# Substitutions in a nanobody against an ANTAR domain-containing protein

The target is an ANTAR domain-containing protein from Verrucomicrobiota.

Target sequence: MTELEQLTALCARLGAEPAQAATMAAQLLKRAEQLAADRQIPRTEALAYLLNLVVQGRNGEVPPAFRPPSPEGGDKRG

Starting nanobody, numbered sequentially along the chain: DVQLQASGGGSVQAGGSLRLSCVASQNISTMVLLGWYRQVPGSQRERVALIVLPSTAYAGSVEGRFTISRDNAKNSIYLQMNNLKPEDSAVYYCRAMDSGSYWGQGTQVTVSS

Predicted starting complex, target first:
């Protein structure tokens, strides 16, 4: 199963109609590529960050024991 | 609701190896993210190794030493940890994500010098 197919299935499980799910999955991948380039982080890490936002943000606030990934560790890295 | 059971932690001397296992109560083939995280008391939980769809990513400090893998037939996620260092000592948590996010209970890894 391809990356796009897996993300399309996720979007559908989150409530999107099939045609909307494929479009949303493509936009998520495009956003991951933009974020990876902007923050100079691997695409995989950018995608993990966005997936966490989509899943956790829909169901509430990010748990206190978890923080989004950062290319430099945020202000802790400098 | 997916439940994750982590195991395989223990004590080992520096340079040694451990293999962590995480068994899911449901099929993991549809998960978009599988991972191992670790936490030292007083610090935030940090990413160690991820499978995000077909791709993997590792924290820089473990790259080349740790390998994440999955066995969909056994609903299991593994972390092979080689050349362990004292700074790898932590509680290790597995994670799986689909439309929800699920965490294991943690397994302690202690590396003595």
């Amino acid at each position: 199963m391809t990356e796009l197919e897996q993300l399309t299935a996720l979007c559908a499980r989150l409530g999107a109609e099939p045609a909307q799910a494929a479009t949303m999955a493509a936009q998520l991948l495009k956003r991951a590529e933009q974020l990876a380039a902007d923050r100079q982080i691997p695409r995989t890490e950018a995608l993990a960050y966005l997936l966490n936002l989509v899943v956790q943000g829909r169901n509430g606030e990010v748990p206190p024991a978890f923080r989004p990934p950062s290319p430099e560790g945020g202000d802790k890295r400098g | 609701d997916v439940q994750l059971q982590a195991s395989g932690g223990g004590s080992v001397q520096a340079g040694g190896s451990l293999r962590l296992s995480c068994v899911a109560s449901q099929n993991i083939s549809t998960m978009v993210l599988l991972g191992w995280y670790r936490q030292v008391p007083g610090s935030q939980r940090e990413r160690v190794a991820l499978i995000v769809l077909p791709s993997t990513a590792y924290a820089g400090s473990v790259e080349g030493r740790f390998t994440i893998s999955r066995d969909n037939a056994k609903n299991s996620i593994y972390l092979q940890m080689n050349n362990l260092k004292p700074e790898d000592s932590a509680v290790y948590y597995c994670r799986a994500m689909d439309s929800g996010s699920y965490w294991g209970q943690g397994t302690q890894v202690t590396v003595s010098s």

Every structure and effect described here comes from a computer prediction, not from a measurement.

## Trial 1: A57W

The binder receives A57W, and the predicted outcome is a decline in binding. In the starting design, this CDR2 alanine rests against the target's T44. With tryptophan in its place, the model cannot settle on a bound arrangement, so there are no new contacts to inspect. A plausible reading is that a spot suited to a methyl group has no room for an indole. The starting design remains the incumbent, the best so far.

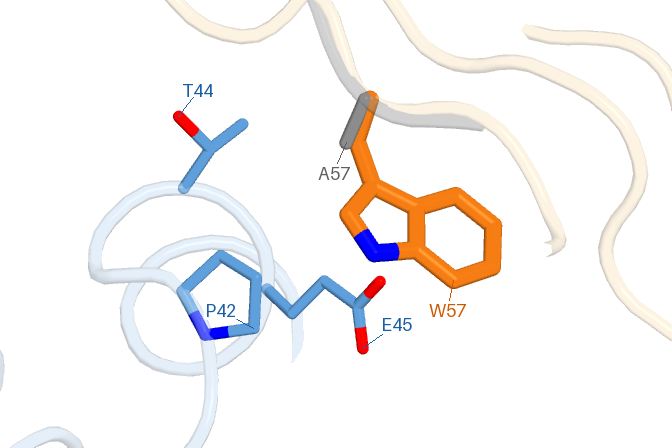
A57W laid onto the earlier pose near target P42, T44 and E45, with the old side chain in gray, the new one in orange and target residues in blue. Only one of the repeated predictions is pictured each time, with dashes for its possible hydrogen bonds; the description keeps to bonds found in a majority of the models.

## Trial 2: T30D

The T30D variant comes out roughly level with the incumbent in predicted affinity. The binder's T30, in CDR1, only grazes the target's R13, while the aspartate forms a hydrogen bond to it involving the backbone. An acid beside an arginine might suggest a salt bridge, but none appears, and the new bond brings no clear benefit. The substitution is not kept.

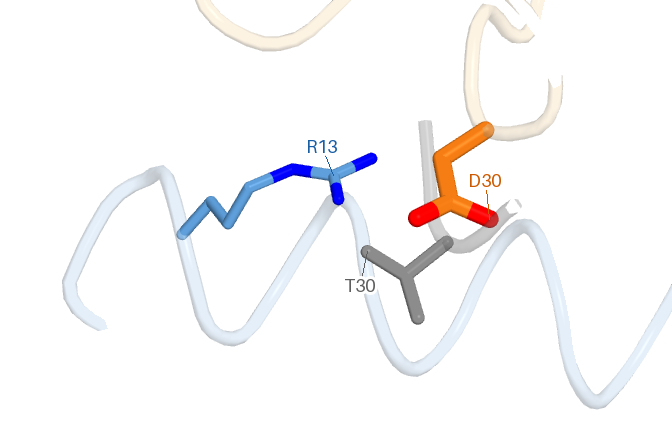
T30D beside the target's R13.

## Trial 3: D98G/S99G

The D98G/S99G variant is expected to bind about as strongly as the incumbent. In the binder's CDR3, D98 forms a salt bridge with target R13, and S99 sits against target L14. The glycines give up both interactions: G98 lightly touches target L10 and V55, and G99 brushes those two along with L14 and N59. Either the lost contacts matter little or the two substitutions offset each other. The incumbent stays.

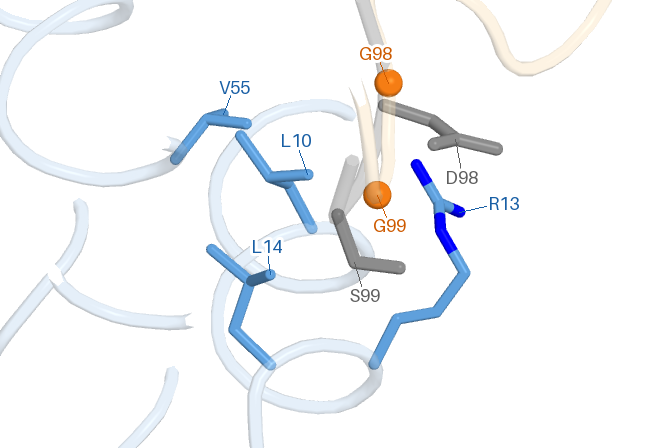
D98G/S99G with target L10, R13, L14 and V55.

## Trial 4: A57P/G100A

With A57P/G100A, the binder is predicted to hold the target less firmly. In the incumbent, A57 lies against target T44, and G100 in CDR3 just reaches target V55. The variant yields no reliable model of the complex. Proline restricts the backbone and alanine removes glycine's freedom, so either could disturb its loop, and the blame cannot be assigned. Both are dropped.

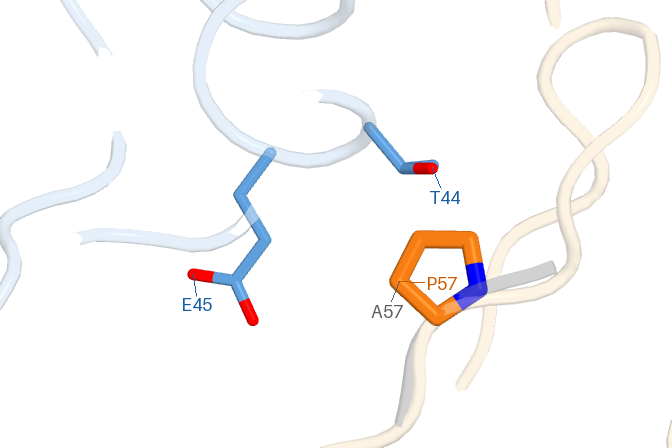
A57P laid onto the earlier pose, with target T44 and E45.

## Trial 5: V52S

Next comes V52S, and the computed result is weaker binding. The binder's V52, in CDR2, nestles against T44, L47 and A48 on a target helix. That largely nonpolar patch suits a branched hydrocarbon side chain. Serine is smaller and polar, and the model finds no dependable placement for the variant, probably because the patch loses its hydrophobic partner. Valine stays.

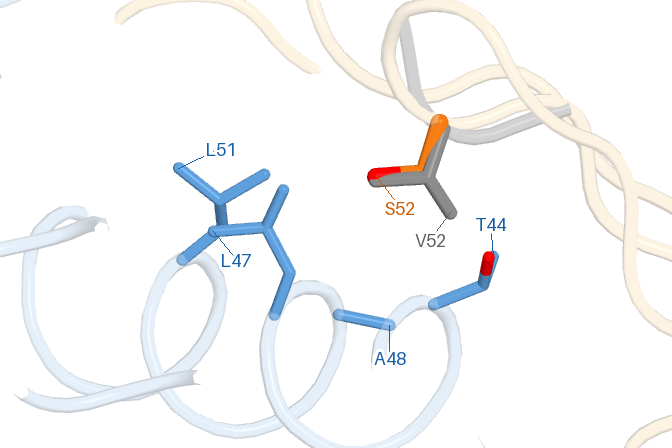
V52S laid onto the earlier pose, with target T44, L47, A48 and L51.

## Trial 6: S101F

For S101F, the prediction is a loss of affinity. The binder's S101, in CDR3, makes only glancing contact with target V55. A phenylalanine could in principle cover more of that valine, but the variant's position on the target becomes uncertain. The ring may crowd the interface or shift the loop, though no contacts are available to show it. The incumbent is unchanged.

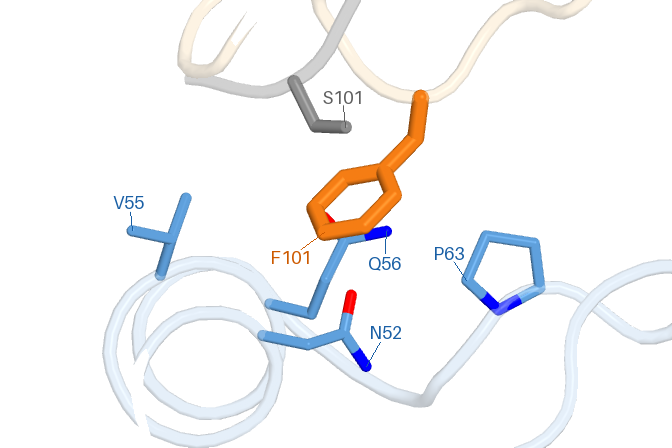
S101F laid onto the earlier pose, with target N52, V55, Q56 and P63.

## Trial 7: D98G

The D98G variant is predicted to bind more strongly. The binder gives up its salt bridge from D98 to target R13, and the glycine only skims target L10 and V55. These contacts alone do not explain the gain. Perhaps glycine lets CDR3 adopt a better shape, or a carboxylate is costly so near nonpolar residues.

This trial also clarifies trial 3. Adding S99G cancels the benefit of D98G, which suggests that a side chain at binder position 99 is useful. The D98G variant becomes the incumbent.

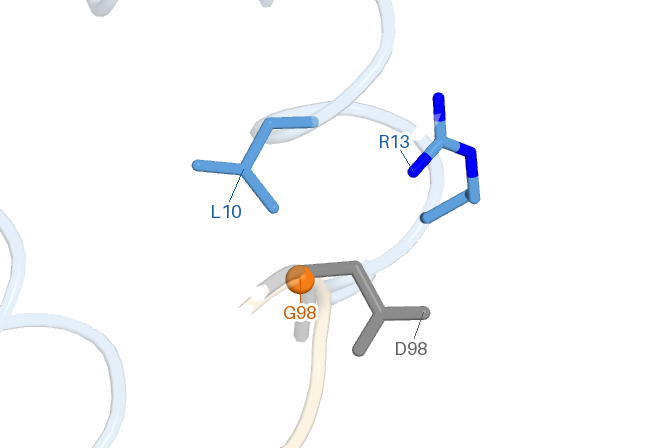
D98G with target L10 and R13.

## Trial 8: Y58V

With Y58V, the binder's modelled grip on the target loosens. Its Y58, in CDR2, has only a marginal contact with target E45, and valine has no consistent contact at all. Elsewhere, the binder's framework residue R47 stops packing against that same glutamate. The tyrosine may therefore help indirectly, by supporting the arrangement around R47. The substitution is discarded.

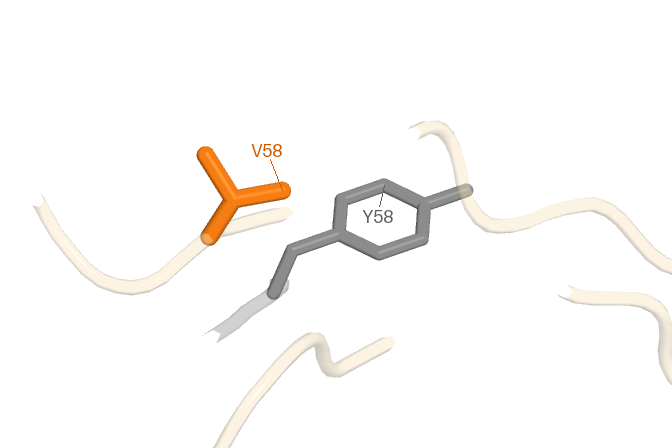
Y58V, with no target residue close enough to be drawn.

## Trial 9: T56S

A small change is made to CDR2, T56S, and predicted binding declines. Threonine and serine both make only faint contact with target T44, so the contacts do not account for the difference. Threonine's branched side chain might help hold the binder's loop in shape. The D98G design remains the incumbent.

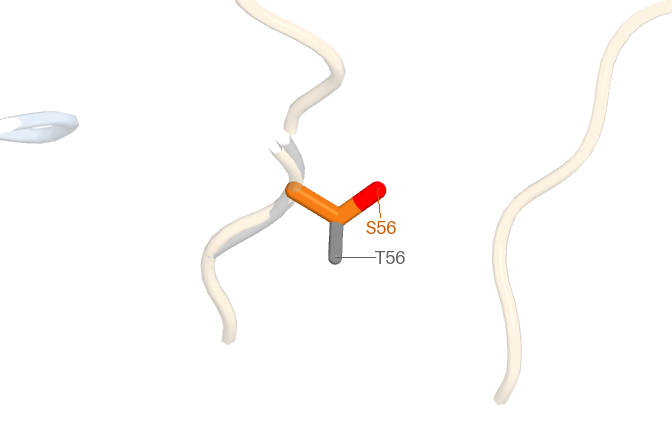
T56S, with no target residue near enough to appear.

## Trial 10: T30S/V32Q

The T30S/V32Q variant shows a large loss in predicted affinity. Both positions are in the binder's CDR1, where T30 is at the fringe of target R13 and V32 presses against target L10 and L51. No trustworthy complex emerges for the variant. V32Q is the likelier cause, since it puts a polar amide against leucines and position 30 tolerated aspartate earlier, but neither substitution is tested alone. Neither is kept.

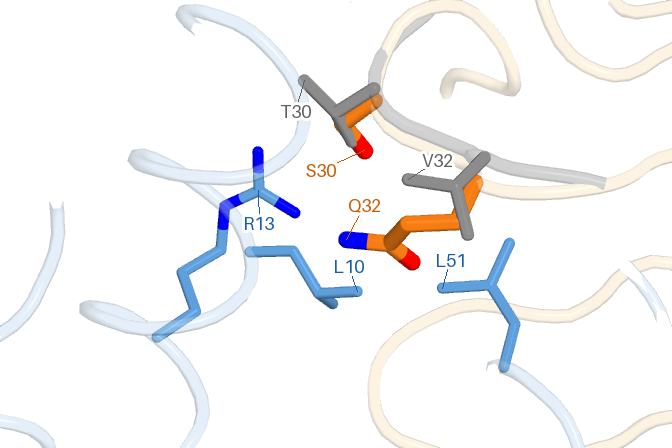
T30S/V32Q laid onto the earlier pose, with target L10, R13 and L51.

## Trial 11: S99T/G100R

The S99T/G100R variant is expected to bind more strongly. In the incumbent, the binder's S99 only brushes target L10, L14 and V55, whereas T99 packs against target R13 and L14. Threonine's extra methyl group is a reasonable match for the leucine and the hydrocarbon stretch of the arginine.

The binder's G100 grazes target V55, and R100 remains peripheral, lightly touching V55 and N59. Nearby, the binder's M97 loses its packing against target N52. The contacts point toward the threonine as the source of the gain, but the pair cannot be separated. Both join D98G in the new incumbent.

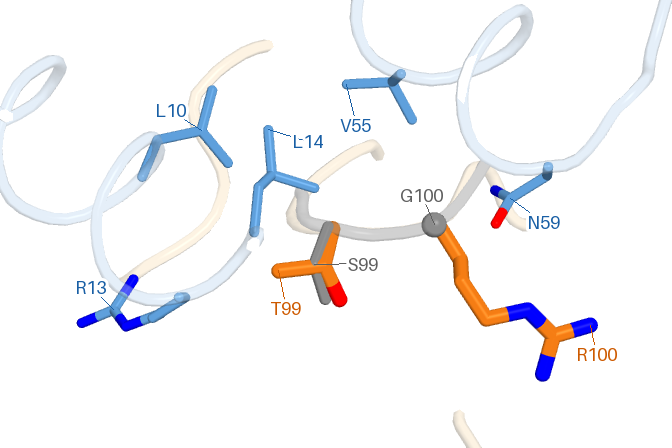
S99T/G100R with target L10, R13, L14, V55 and N59.

## Trial 12: S55I

With S55I, the binder is predicted to hold the target far less firmly. Its S55, in CDR2, sits directly against target T44. Isoleucine adds bulk and removes a hydroxyl, and the model can no longer dock the variant convincingly. The site appears to be tight, to prefer a polar partner, or both. Serine is retained.

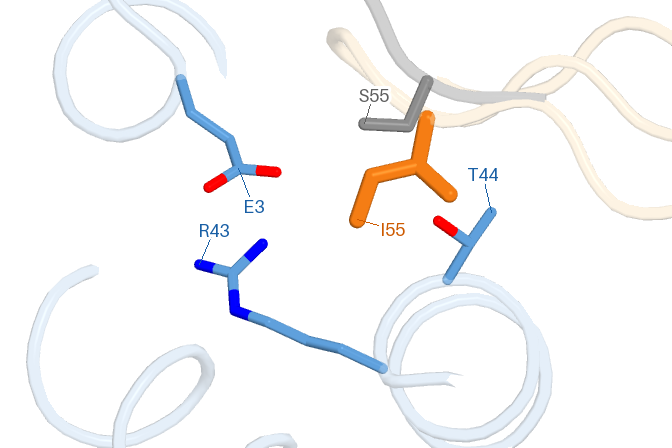
S55I laid onto the earlier pose, with target E3, R43 and T44.

## Trial 13: R95Y

The binder takes R95Y in CDR3, and the predicted outcome is a steep decline. Its R95 hydrogen-bonds to target N52, and so does the tyrosine. The binder's M97 even regains its packing against N52, so the contacts leave the loss unexplained. Arginine's charge, reach or flexibility may matter in ways that a rigid ring cannot reproduce. The incumbent stands.

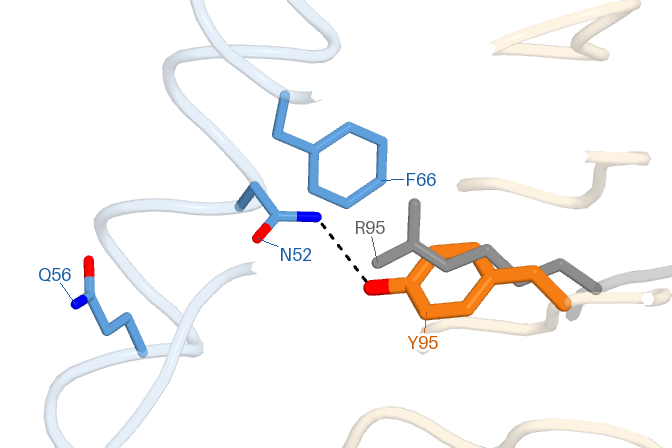
R95Y with target N52, Q56 and F66.

## Trial 14: T56Y/R100L

For T56Y/R100L, computed affinity drops sharply. Both original binder residues touch the target only lightly, T56 at T44 and R100 at V55 and N59. The variant has no well-defined bound position. Tyrosine could crowd CDR2, or leucine could be a poor fit at the edge of the CDR3 contact, and this trial cannot tell which. Both are set aside.

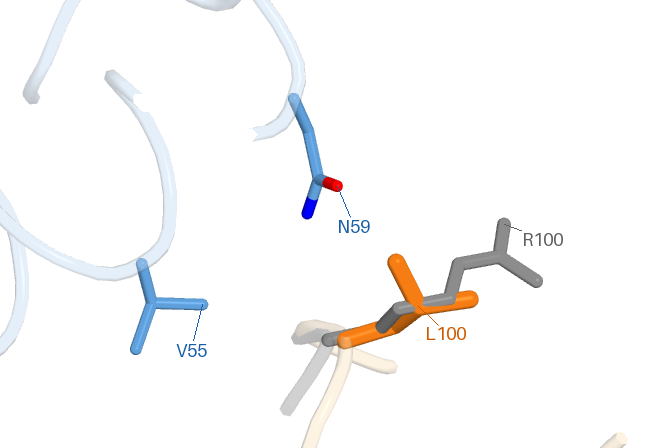
R100L laid onto the earlier pose, with target V55 and N59.

## Trial 15: V32E/V52L

The V32E/V52L variant is predicted to bind much less strongly. In the incumbent, the binder's V32 lies against target L10 and L51, and its V52 against target T44 and L47. The model offers no credible placement once they are replaced. Glutamate brings a charge to a nonpolar surface, while leucine stays hydrophobic but is longer and branches differently. Either could be responsible, although both variants with a polar residue at binder position 32 fare very poorly. The valines stay.

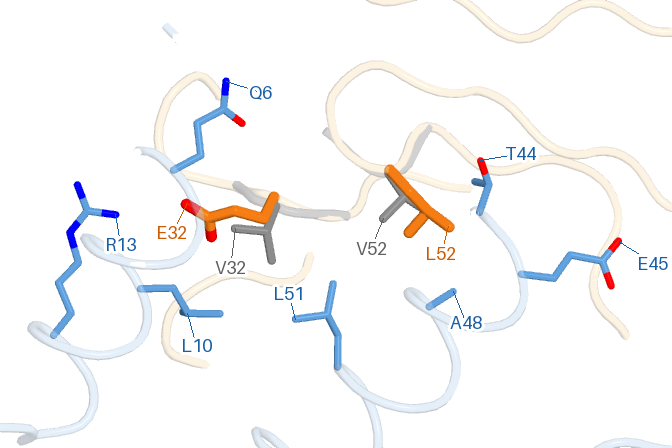
V32E/V52L laid onto the earlier pose, with target Q6, L10, R13, T44, E45, A48 and L51.

## Trial 16: P54Q

With P54Q, the binder is predicted to hold the target far more firmly. In the incumbent, this CDR2 proline makes only slight contact with target E3. Glutamine packs against E3 and hydrogen-bonds to both the backbone of target M1 and target Q6. Its long side chain ends in an amide that can donate and accept hydrogen bonds, which suits the polar start of the target chain.

The rest of the binder's loop adjusts too. V52 regains packing against target A48, L53 picks up target L47, and S55 trades packing for a hydrogen bond with target T44. Removing proline's constraint may let CDR2 seat more closely. P54Q is carried forward.

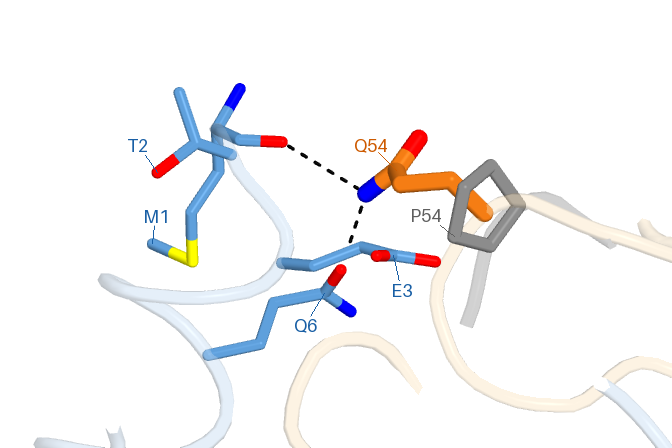
P54Q with target M1, T2, E3 and Q6.

## The final design

The best design overall carries P54Q/D98G/S99T/G100R. Its interface is modelled with confidence, and its predicted binding is far better than that of the starting nanobody.

Final sequence: DVQLQASGGGSVQAGGSLRLSCVASQNISTMVLLGWYRQVPGSQRERVALIVLQSTAYAGSVEGRFTISRDNAKNSIYLQMNNLKPEDSAVYYCRAMGTRSYWGQGTQVTVSS

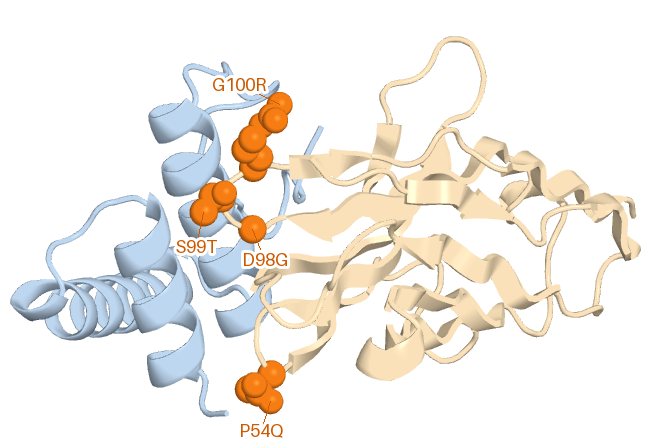
The whole final complex, with the target in pale blue, the binder in pale orange and side chains that differ from the start as orange spheres.

## What this target wants from a binder

The predictions favor a hydrophobic center laid across the target's helices. Binder V32 covers target L10 and L51, while binder V52 covers target T44, L47 and A48. Around them, binder L33 meets target A48, binder L53 lies along target E3, Q6, L7 and L47, and binder M97 meets target L51 and V55. The last three binder positions are never varied, so their importance is inferred from contacts alone.

Around that center, the predictions favor specific polar partners. Binder Q54 engages target M1, E3 and Q6, and binder R95 hydrogen-bonds to target N52. Binder R47, also never varied, forms a salt bridge with target E45. Next to target T44, the binder does best with small residues at S55 and A57, and with T56 and Y58 left in place.

In CDR3, the favored combination is G98, T99 and R100, with the threonine packing against target R13 and L14 and making a backbone hydrogen bond with target N59. A salt bridge to target R13 appears dispensable.

The predictions argue against polar replacements for the binder's central valines, bulky side chains at binder positions 55, 57 and 101, and tyrosine at position 95, even though it keeps the hydrogen bond.